# A nanobody against an actinomycete GTP pyrophosphokinase family protein

The target, a GTP pyrophosphokinase family protein from Actinomycetes, has this sequence: MSSDDDATIQPAGLDPQQIREQFVQMRRLLMVYEHALQTVLLKVDLLRDEFRLERDYNPIEHVSSRVKSPQSITDKARRKGVAVTTESLRANILDIAGLRLICSFQNDIFQVRERLLTHGDLRLREERDYISNPKPNGYQSLHLLVEVPVYLAGGRQWVPVEIQLRTVAMDFWASLEHKIHYKYRGEVPPDLTSSLKLAADMASTMDRTMERLYEEVRSLQPPSEPTEADPMLPLFRALESASMLEQFTRRDDDE

The starting nanobody has this one: QVQLVESGGGLVQAGGSLRLSCAASGRTDSIYSMGWFRQAPGKERESVAAIYWISGSTHYADSVKGRFTISRDNSKNTVYLQMNSLKPEDTAVYYCAARVETDGWVRREYDYWGQGTQVTVSS

A model of the two together, with the target as the first chain:
Amino acid sequence: MSSDDDATIQPAGLDPQQIREQFVQMRRLLMVYEHALQTVLLKVDLLRDEFRLERDYNPIEHVSSRVKSPQSITDKARRKGVAVTTESLRANILDIAGLRLICSFQNDIFQVRERLLTHGDLRLREERDYISNPKPNGYQSLHLLVEVPVYLAGGRQWVPVEIQLRTVAMDFWASLEHKIHYKYRGEVPPDLTSSLKLAADMASTMDRTMERLYEEVRSLQPPSEPTEADPMLPLFRALESASMLEQFTRRDDDE
Amino acid sequence: QVQLVESGGGLVQAGGSLRLSCAASGRTDSIYSMGWFRQAPGKERESVAAIYWISGSTHYADSVKGRFTISRDNSKNTVYLQMNSLKPEDTAVYYCAARVETDGWVRREYDYWGQGTQVTVSS
């Protein structure tokens, strides 16, 4: 069967103008999703800025985002048996917009989750904790399905955005699994499936080990004082540290 | 790999206009969005405007809203920044930047940058 069947098969009642109108509606839909995604990205940018002031490392290492292509959206709608209309797509295809946050440690994932949801401007619709309950193949991630308010001339719309939170190791594993799954068209050999599960267990062990080590190192330093709310205290301590470092650096250079 | 080449910079009197162009070449089918940034001497680089490839949505810094317009060519390989009502504080090197899609995902940081074009607005 050639591509002619796809080209000649049209839904009843659709003409070229109706197809153009559907294309325009898809572009409008995607514009709204891009706006919703940018709203969340701005919150993440501000949170990363706050972490830079609060900590000696940023818990959020990398940020990536996605908006599904019109073809991918249409293909998924057809497989699910749902109408290709703005209202039906928004109601039934919940992964049109996605955000991926790569965090340093597993505990950072849950801290970022709490900070993102604290002010109530994002509505949490669903949470799937694959860190505590990995998928059978070993997949680990925290998934938050949030609804983002977008203010349009016709009123406020709640737009779904899927947020995935992972460690670097979880993300590396997911990238490898995706490449293997794509190569085998979804029919991954059992011995590779077993090897992927073992790799996931090793990644989990690495994450726990590295986090435990970092916590041990941190416990050898004074914790941040409750007076860290005093804006002058951190500056004073930074100046003391810079003075000490400068003295050490001069001794090495001259001597 | 994407290459970006800016053009259209120059010297202009306050209140005047300039149009910057950014020609993209290479693997341009992967472009997700393009933007303009600027950096004045002694200052940090700041975002000016951005345009998203699929939707055509645009975003602007508050300091340029109403004066600057980002657009793209129907050929999809050239982005423009129309700068009207220019002020001396708009003086900077203007950079074009692109974000590309990898495996369906786009990093927050811009992946490719042009060499920049100088814009100077005289009093």
């Amino acid at each position: 069967m050639s591509s002619d069947d796809d080209a000649t098969i049209q839904p009843a009642g659709l003409d070229p103008q109706q197809i153009r109108e559907q294309f325009v509606q898809m572009r409008r839909l995607l514009m709204v999703y891009e706006h919703a995604l940018q709203t969340v990205l701005l919150k993440v940018d501000l949170l990363r800025d706050e972490f830079r002031l609060e900590r000696d490392y940023n818990p959020i290492e990398h940020v990536s985002s996605r908006v599904k292509s019109p073809q991918s959206i249409t293909d998924k709608a057809r497989r699910k048996g749902v109408a290709v209309t703005t209202e039906s797509l928004r109601a039934n295809i919940l992964d049109i917009a996605g955000l991926r946050l790569i965090c340093s440690f597993q505990n950072d994932i849950f801290q970022v989750r709490e900070r993102l949801l604290t002010h109530g401007d994002l509505r949490l619709r669903e949470e799937r904790d694959y860190i505590s309950n990995p998928k059978p193949n070993g997949y680990q991630s925290l998934h938050l399905l949030v609804e983002v308010p977008v203010y349009l001339a016709g009123g406020r719309q709640w737009v779904p955005v899927e947020i995935q939170l992972r460690t670097v190791a979880m993300d590396f594993w997911a990238s490898l699994e995706h490449k293997i799954h794509y190569k085998y068209r979804g029919e991954v050999p059992p011995d590779l499936t077993s090897s992927l599960k073992l790799a996931a267990d090793m990644a989990s062990t690495m994450d726990r080990t590295m986090e435990r080590l970092y916590e041990e190192v941190r416990s050898l330093q004074p914790p941040s004082e409750p007076t860290e709310a005093d804006p002058m205290l951190p500056l004073f301590r930074a100046l003391e540290s810079a003075s000490m470092l400068e003295q050490f650096t001069r001794r090495d250079d001259d001597e | 790999q994407v290459q970006l080449v800016e053009s259209g910079g120059g010297l202009v009197q306050a209140g005047g206009s300039l149009r910057l162009s950014c020609a993209a070449s290479g693997r341009t089918d992967s472009i997700y969005s393009m933007g303009w940034f600027r950096q004045a001497p002694g200052k940090e680089r700041e975002s000016v405007a951005a345009i998203y490839w699929i939707s055509g949505s645009t975003h602007y810094a508050d300091s340029v809203k109403g004066r600057f317009t980002i657009s793209r060519d129907n050929s999809k390989n050239t982005v423009y920044l129309q700068m009207n009502s220019l002020k001396p504080e708009d003086t900077a090197v203007y950079y074009c930047a692109a974000r590309v899609e990898t495996d369906g995902w786009v990093r927050r940081e811009y992946d490719y940058w042009g060499q920049g074009t100088q814009v100077t607005v005289s009093s």

The site combines a helical face of the target, bearing Met31, Glu34, Gln38 and Asp45, with strands that include Val63 to Val67 and Gly98 to Arg100. The nanobody's CDR2 loop meets the helical face and nearby Pro70, while CDR3 lies against the strands. Numbering runs sequentially along each chain and follows no antibody scheme.

The structures and binding effects here are plausible, but all are predictions rather than measurements. Each mutant is made from the best design so far, its parent, and compared with it.

## CDR3 and the flanking loops

What does W105R+R108I do to binding? It is predicted to impair it. In the parent, Trp105 rests on the target's Ser64 to Arg66, Gly98 to Arg100 and Gln164. The binder's Arg108 touches the target's Leu41 and Val63 and forms a salt bridge with Asp45. The mutant gives up both the broad ring and the charge pair, and it cannot be placed reliably.

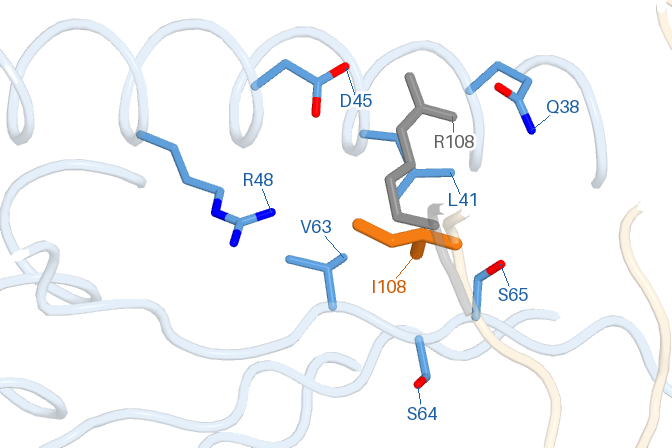
R108I is laid onto the parent's pose near the target's Leu41, Asp45 and Val63, with the old side chain gray, the new one orange and target residues blue. Each close-up shows one of several predicted models, with close polar atoms joined by dashes; the text goes by what most predictions agree on, which may be fewer bonds.

Does R107L+R108L+E109Y bind more tightly than the parent? No, less tightly, by prediction. The binder's Arg107 only grazes the target's His62 to Ser64, and Glu109 only grazes Arg48. Losing Arg108 is therefore the likeliest cost, since leucine cannot pair with the target's Asp45, but no dependable pose confirms this.

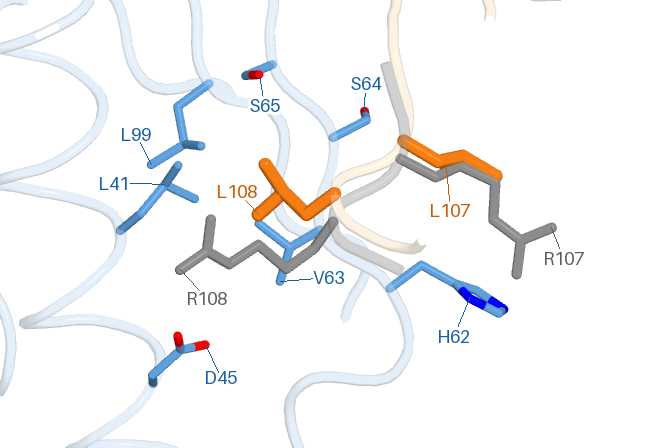
R108L and R107L are shown with the target's Leu41, Asp45 and His62 to Ser65.

Is Y32V+G104L predicted to bind more strongly? No, it appears to bind more weakly, and its placement is uncertain. The binder's Tyr32, in CDR1, brushes the target's Glu34 and Val67, and Gly104 brushes Ser65 and Arg66. Such faint contacts do not explain the decline.

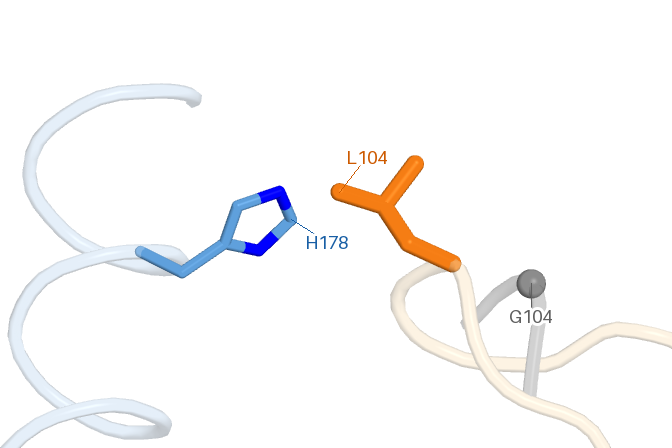
G104L is shown with the target's His178.

Does S55V+G104Y outperform the parent? No, it underperforms in the model and finds no clear pose. The binder's Ser55 sits against the target's Met31 and hydrogen bonds to Glu34. Valine has no hydroxyl for that bond, though the large ring added at binder position 104 could also be responsible.

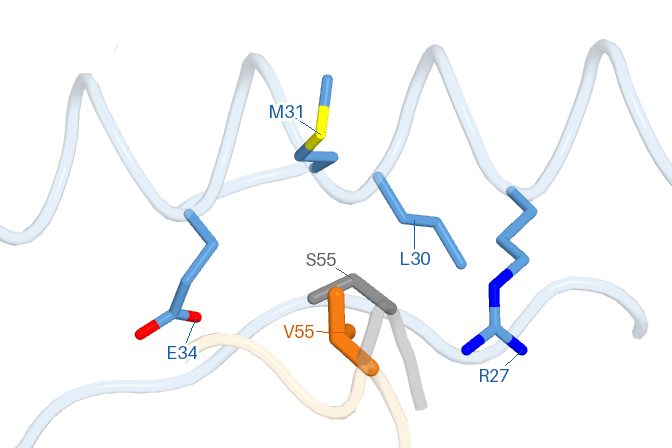
S55V is shown with the target's Arg27, Leu30, Met31 and Glu34.

How does W105S+R108Y affect binding? It is expected to weaken it, and again no reliable complex emerges. Serine is too small to cover the strand surface under the binder's Trp105, and tyrosine has no positive charge for the target's Asp45. Because the substitutions come together, their costs cannot be separated.

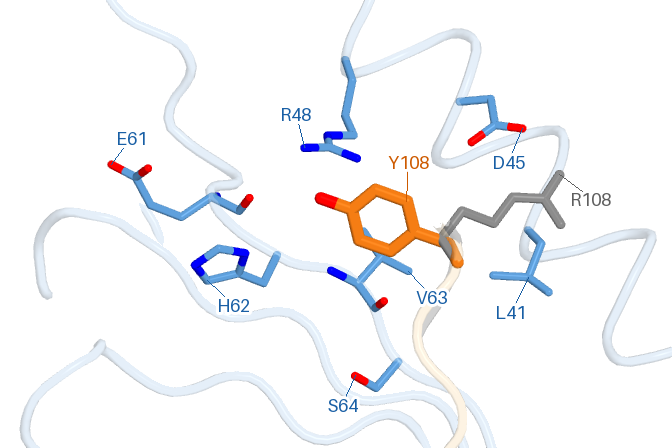
R108Y is laid onto the parent's pose beside the target's Leu41, Asp45, Arg48 and Val63.

## CDR2 and the helical face

Does S57G+H59Q+G104K bind more tightly than the parent? Yes, far more tightly in the prediction, and it becomes the new parent. The binder's Gln59 settles against the target's Gln38, which histidine only skimmed. Gly57 keeps serine's light touch on the target's Met31 but loses that on Glu34, while Lys104 grazes Ser65 and Arg66 as glycine did. The flexible, polar glutamine may fit its neighbour better, but these modest changes do not fully explain so large a gain.

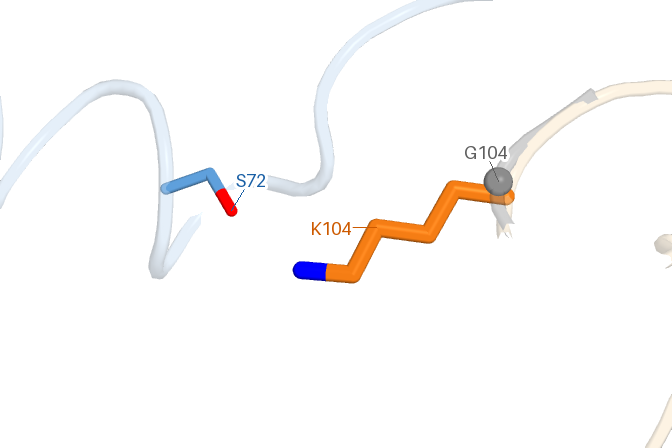
G104K is shown with the target's Ser72.

Is I54V+G57V+W105M predicted to bind more strongly? No, it appears much weaker, with no trustworthy pose. Valine shortens the binder's Ile54, which leans on the target's Pro70, and adds a branched side chain at position 57, near the target's Met31. Methionine keeps binder position 105 hydrophobic but lacks tryptophan's flat face, which may be what the strands require.

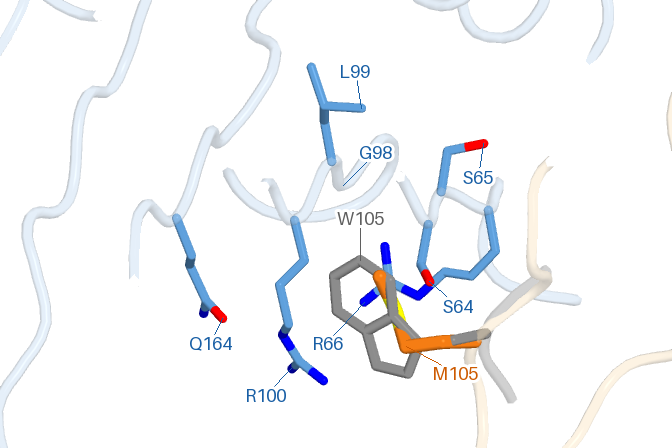
W105M is shown with the target's Ser64 to Arg66, Gly98 to Arg100 and Gln164.

Does S55W+V106Y outperform the parent? No, its predicted binding falls far short, and its position is unresolved. In this parent, Ser55 touches the target's Leu30 and hydrogen bonds to Glu34 and, through its backbone, to Arg27. The binder's Val106 makes a backbone-to-backbone hydrogen bond with the target's Ser65. Large rings at such close approaches could crowd the interface.

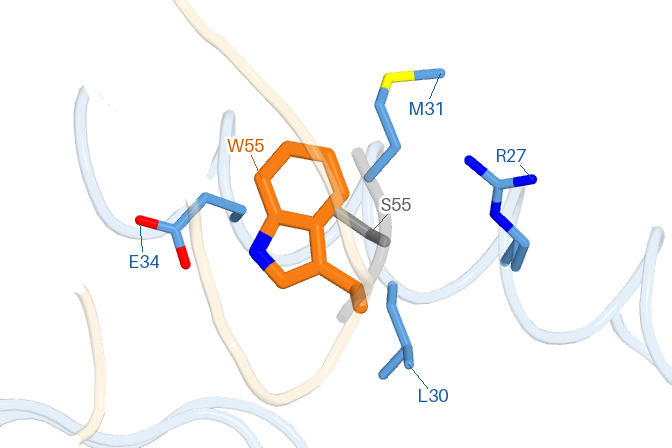
S55W is shown with the target's Arg27, Leu30, Met31 and Glu34.

What does G57A+R99S do to binding? It is predicted to impair it severely. The binder's Gly57 only skims the target's Met31, and its Arg99 only skims Ser65, so the contacts offer little explanation, and the mutant has no dependable pose. Arg99 might help shape CDR3 from within, but that is conjecture.

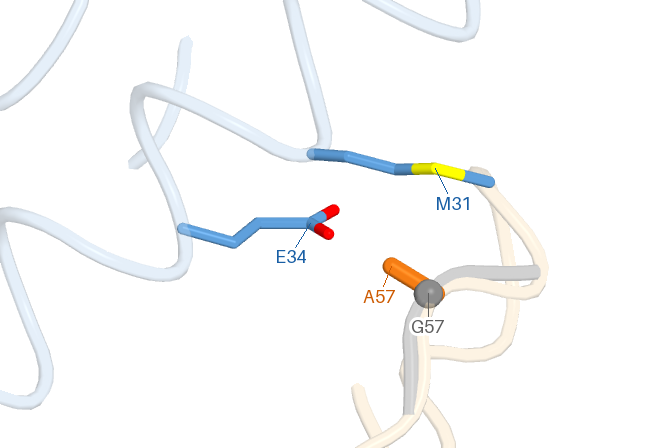
G57A is laid onto the parent's pose next to the target's Met31 and Glu34.

Does I54Y+G57Y bind more tightly than the parent? Yes, the model has it binding more tightly, and both tyrosines are carried forward. Tyr54 keeps isoleucine's contact with the target's Pro70 and adds Ser69. Tyr57 spreads over the target's Met31, Glu34, His35 and Gln38, where glycine offered almost nothing. Elsewhere, the binder's Ser55 loses its hydrogen bond to Glu34, while Tyr32 gains bonds to the target's Glu34 and Val67 backbone. The wider coverage by flat rings probably helps, though neither substitution is tested alone.

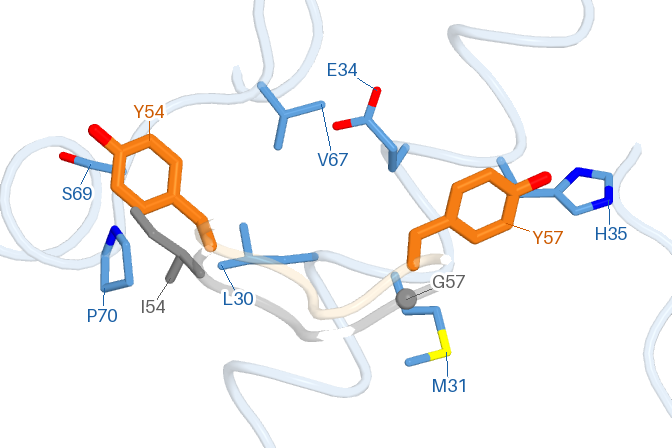
I54Y and G57Y are shown with the target's Met31, Glu34, His35, Ser69 and Pro70.

## Where the three loops meet the site

Is Y32R+S55G predicted to bind more strongly? No, it appears far weaker and cannot be positioned with confidence. The binder loses the Tyr32 hydroxyl that bonds to the target's Glu34 and Val67, along with the side chain of Ser55, which now nestles against Leu30 and Met31. Glycine may also loosen CDR2. This mutant alone cannot tell us which change matters.

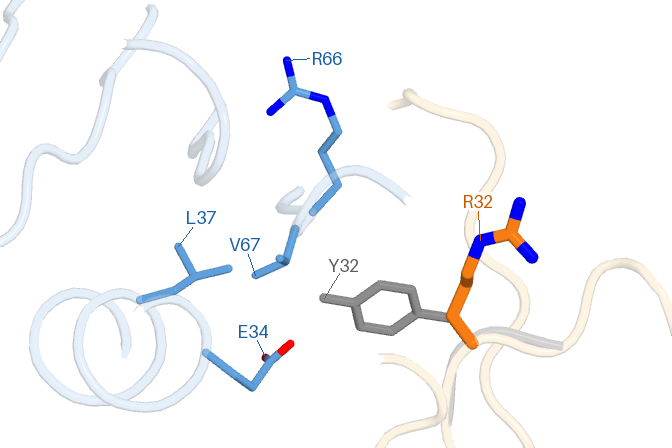
Y32R is laid onto the parent's pose among the target's Glu34, Leu37, Arg66 and Val67.

Does Y54W+Y57P outperform the parent? No, it underperforms by a wide margin in the prediction, with no settled pose. Proline removes the binder's aromatic ring from the target's Met31 to Gln38 patch and constrains the loop backbone. Tryptophan keeps binder position 54 aromatic, but may be too broad beside the target's Ser69 and Pro70.

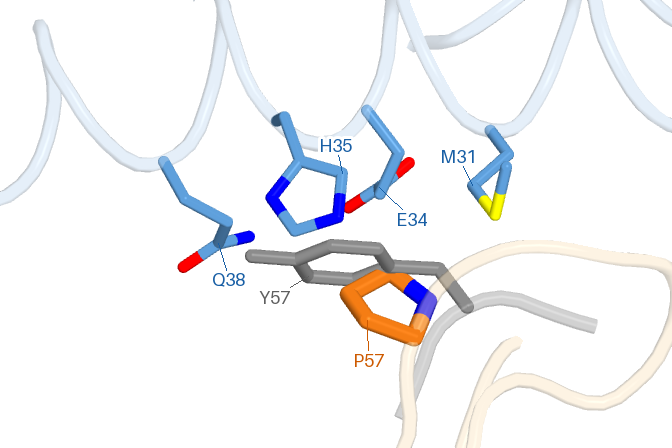
Y57P is shown with the target's Met31, Glu34, His35 and Gln38.

How does Y52N+D103T affect binding? It is expected to weaken it greatly, and the nanobody shifts on the target. The binder's Tyr52 lies against the target's Glu34 and Gln38 and hydrogen bonds to Gln38. The shorter asparagine touches and bonds to Glu34 but loses Gln38, which suggests that tyrosine's reach matters. Binder position 103 has no steady contact as either residue, though it could affect loop shape.

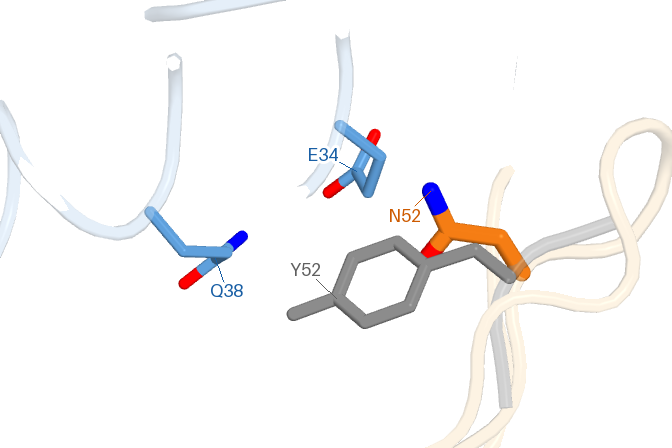
Y52N is shown with the target's Glu34 and Gln38.

Does Y54R+W105G bind more tightly than the parent? No, far less tightly, by prediction, and no credible pose remains. Glycine removes the whole side chain that the binder lays across the target's strands. Arginine replaces the binder's ring at the target's Ser69 and Pro70 with a flexible, charged chain. Both changes plausibly cost packing.

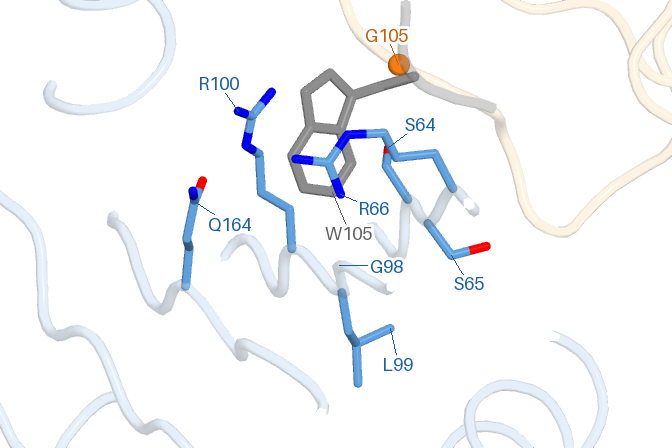
W105G is laid onto the parent's pose by the target's Ser64 to Arg66, Gly98 to Arg100 and Gln164.

Is Y32R+K104G predicted to bind more strongly? Yes, it appears to, and it becomes the parent. The binder's Arg32 makes no steady contact, so tyrosine's bonds to the target's Glu34 and Val67 are gone. The restored Gly104 grazes the target's Arg66 just as lysine did, and the binder's Tyr54 now also reaches the target's Lys68. Removing a positive charge near Arg66 may help, but the contacts do not settle the cause. Since Y32R is tolerated here, S55G becomes the likelier culprit in Y32R+S55G, unless K104G compensates.

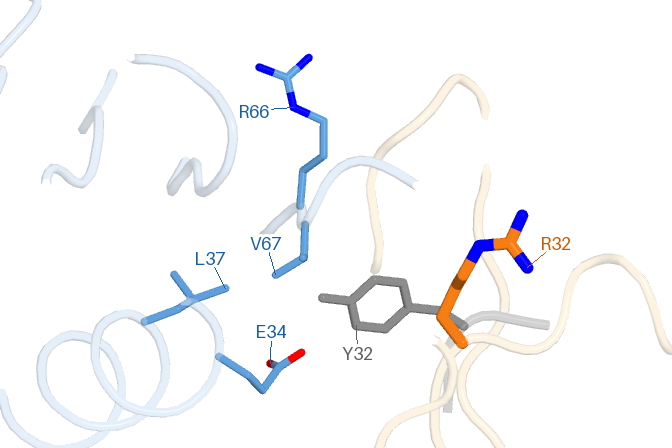
Y32R is shown with the target's Glu34, Leu37, Arg66 and Val67.

Does Y54L+R108E outperform the parent? No, its modelled binding is much poorer and its pose is uncertain. Glutamate puts a negative charge where the binder's Arg108 pairs with the target's Asp45, probably turning attraction into repulsion. Leucine is also likely to cover less of the target's Lys68, Ser69 and Pro70 than Tyr54 does.

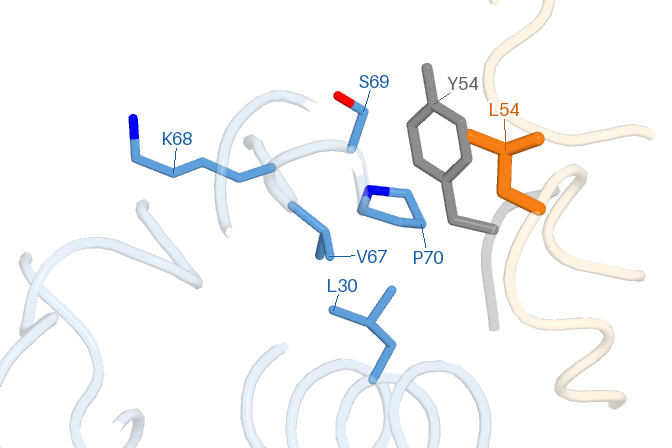
Y54L is laid onto the parent's pose near the target's Lys68, Ser69 and Pro70.

## What this target wants

The best design overall is the Y32R+K104G mutant, which differs from the start by Y32R+I54Y+S57Y+H59Q. It has a confidently modelled interface and is predicted to bind far better than the starting nanobody.

Its sequence is: QVQLVESGGGLVQAGGSLRLSCAASGRTDSIRSMGWFRQAPGKERESVAAIYWYSGYTQYADSVKGRFTISRDNSKNTVYLQMNSLKPEDTAVYYCAARVETDGWVRREYDYWGQGTQVTVSS

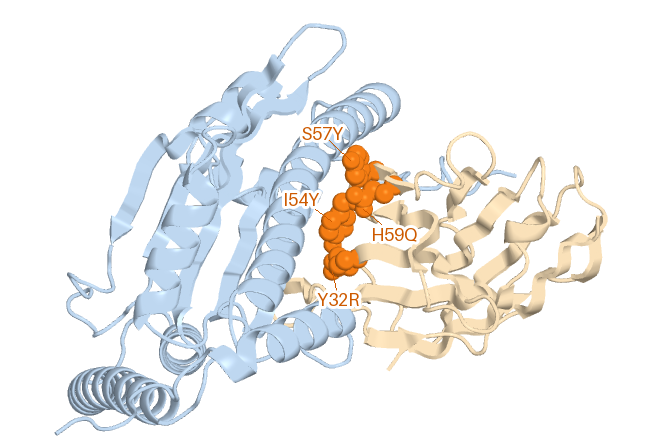
The whole final complex is shown with the target pale blue, the binder pale orange and the side chains that differ from the start as orange spheres.

In CDR3, the predictions favor the broad ring of Trp105 on the target's strands and the positive charge of Arg108 opposite the target's Asp45. The binder's Val106 and Arg108 also make backbone hydrogen bonds to the target's Ser65 and Val63. Every mutant that replaces Trp105 or Arg108 fares worse, although each carries other substitutions too.

In CDR2, they favor tyrosines, which combine flat packing surfaces with a hydroxyl. Tyr52 bonds to the target's Gln38, Tyr54 covers Lys68 to Pro70, and Tyr57 lies along the helix and bonds to His35. A small serine at binder position 55 fits against the target's Leu30 and Met31, and a polar glutamine at 59 meets Gln38. Binder positions 32 and 104 contribute little direct contact in the best design.

The predictions argue against removing or reversing the binder's charge at 108, shrinking the rings at 52 and 105, replacing Ser55 with glycine or a hydrophobic residue, and putting proline at 57. Each of these lessons is inferred from substitutions made in combination.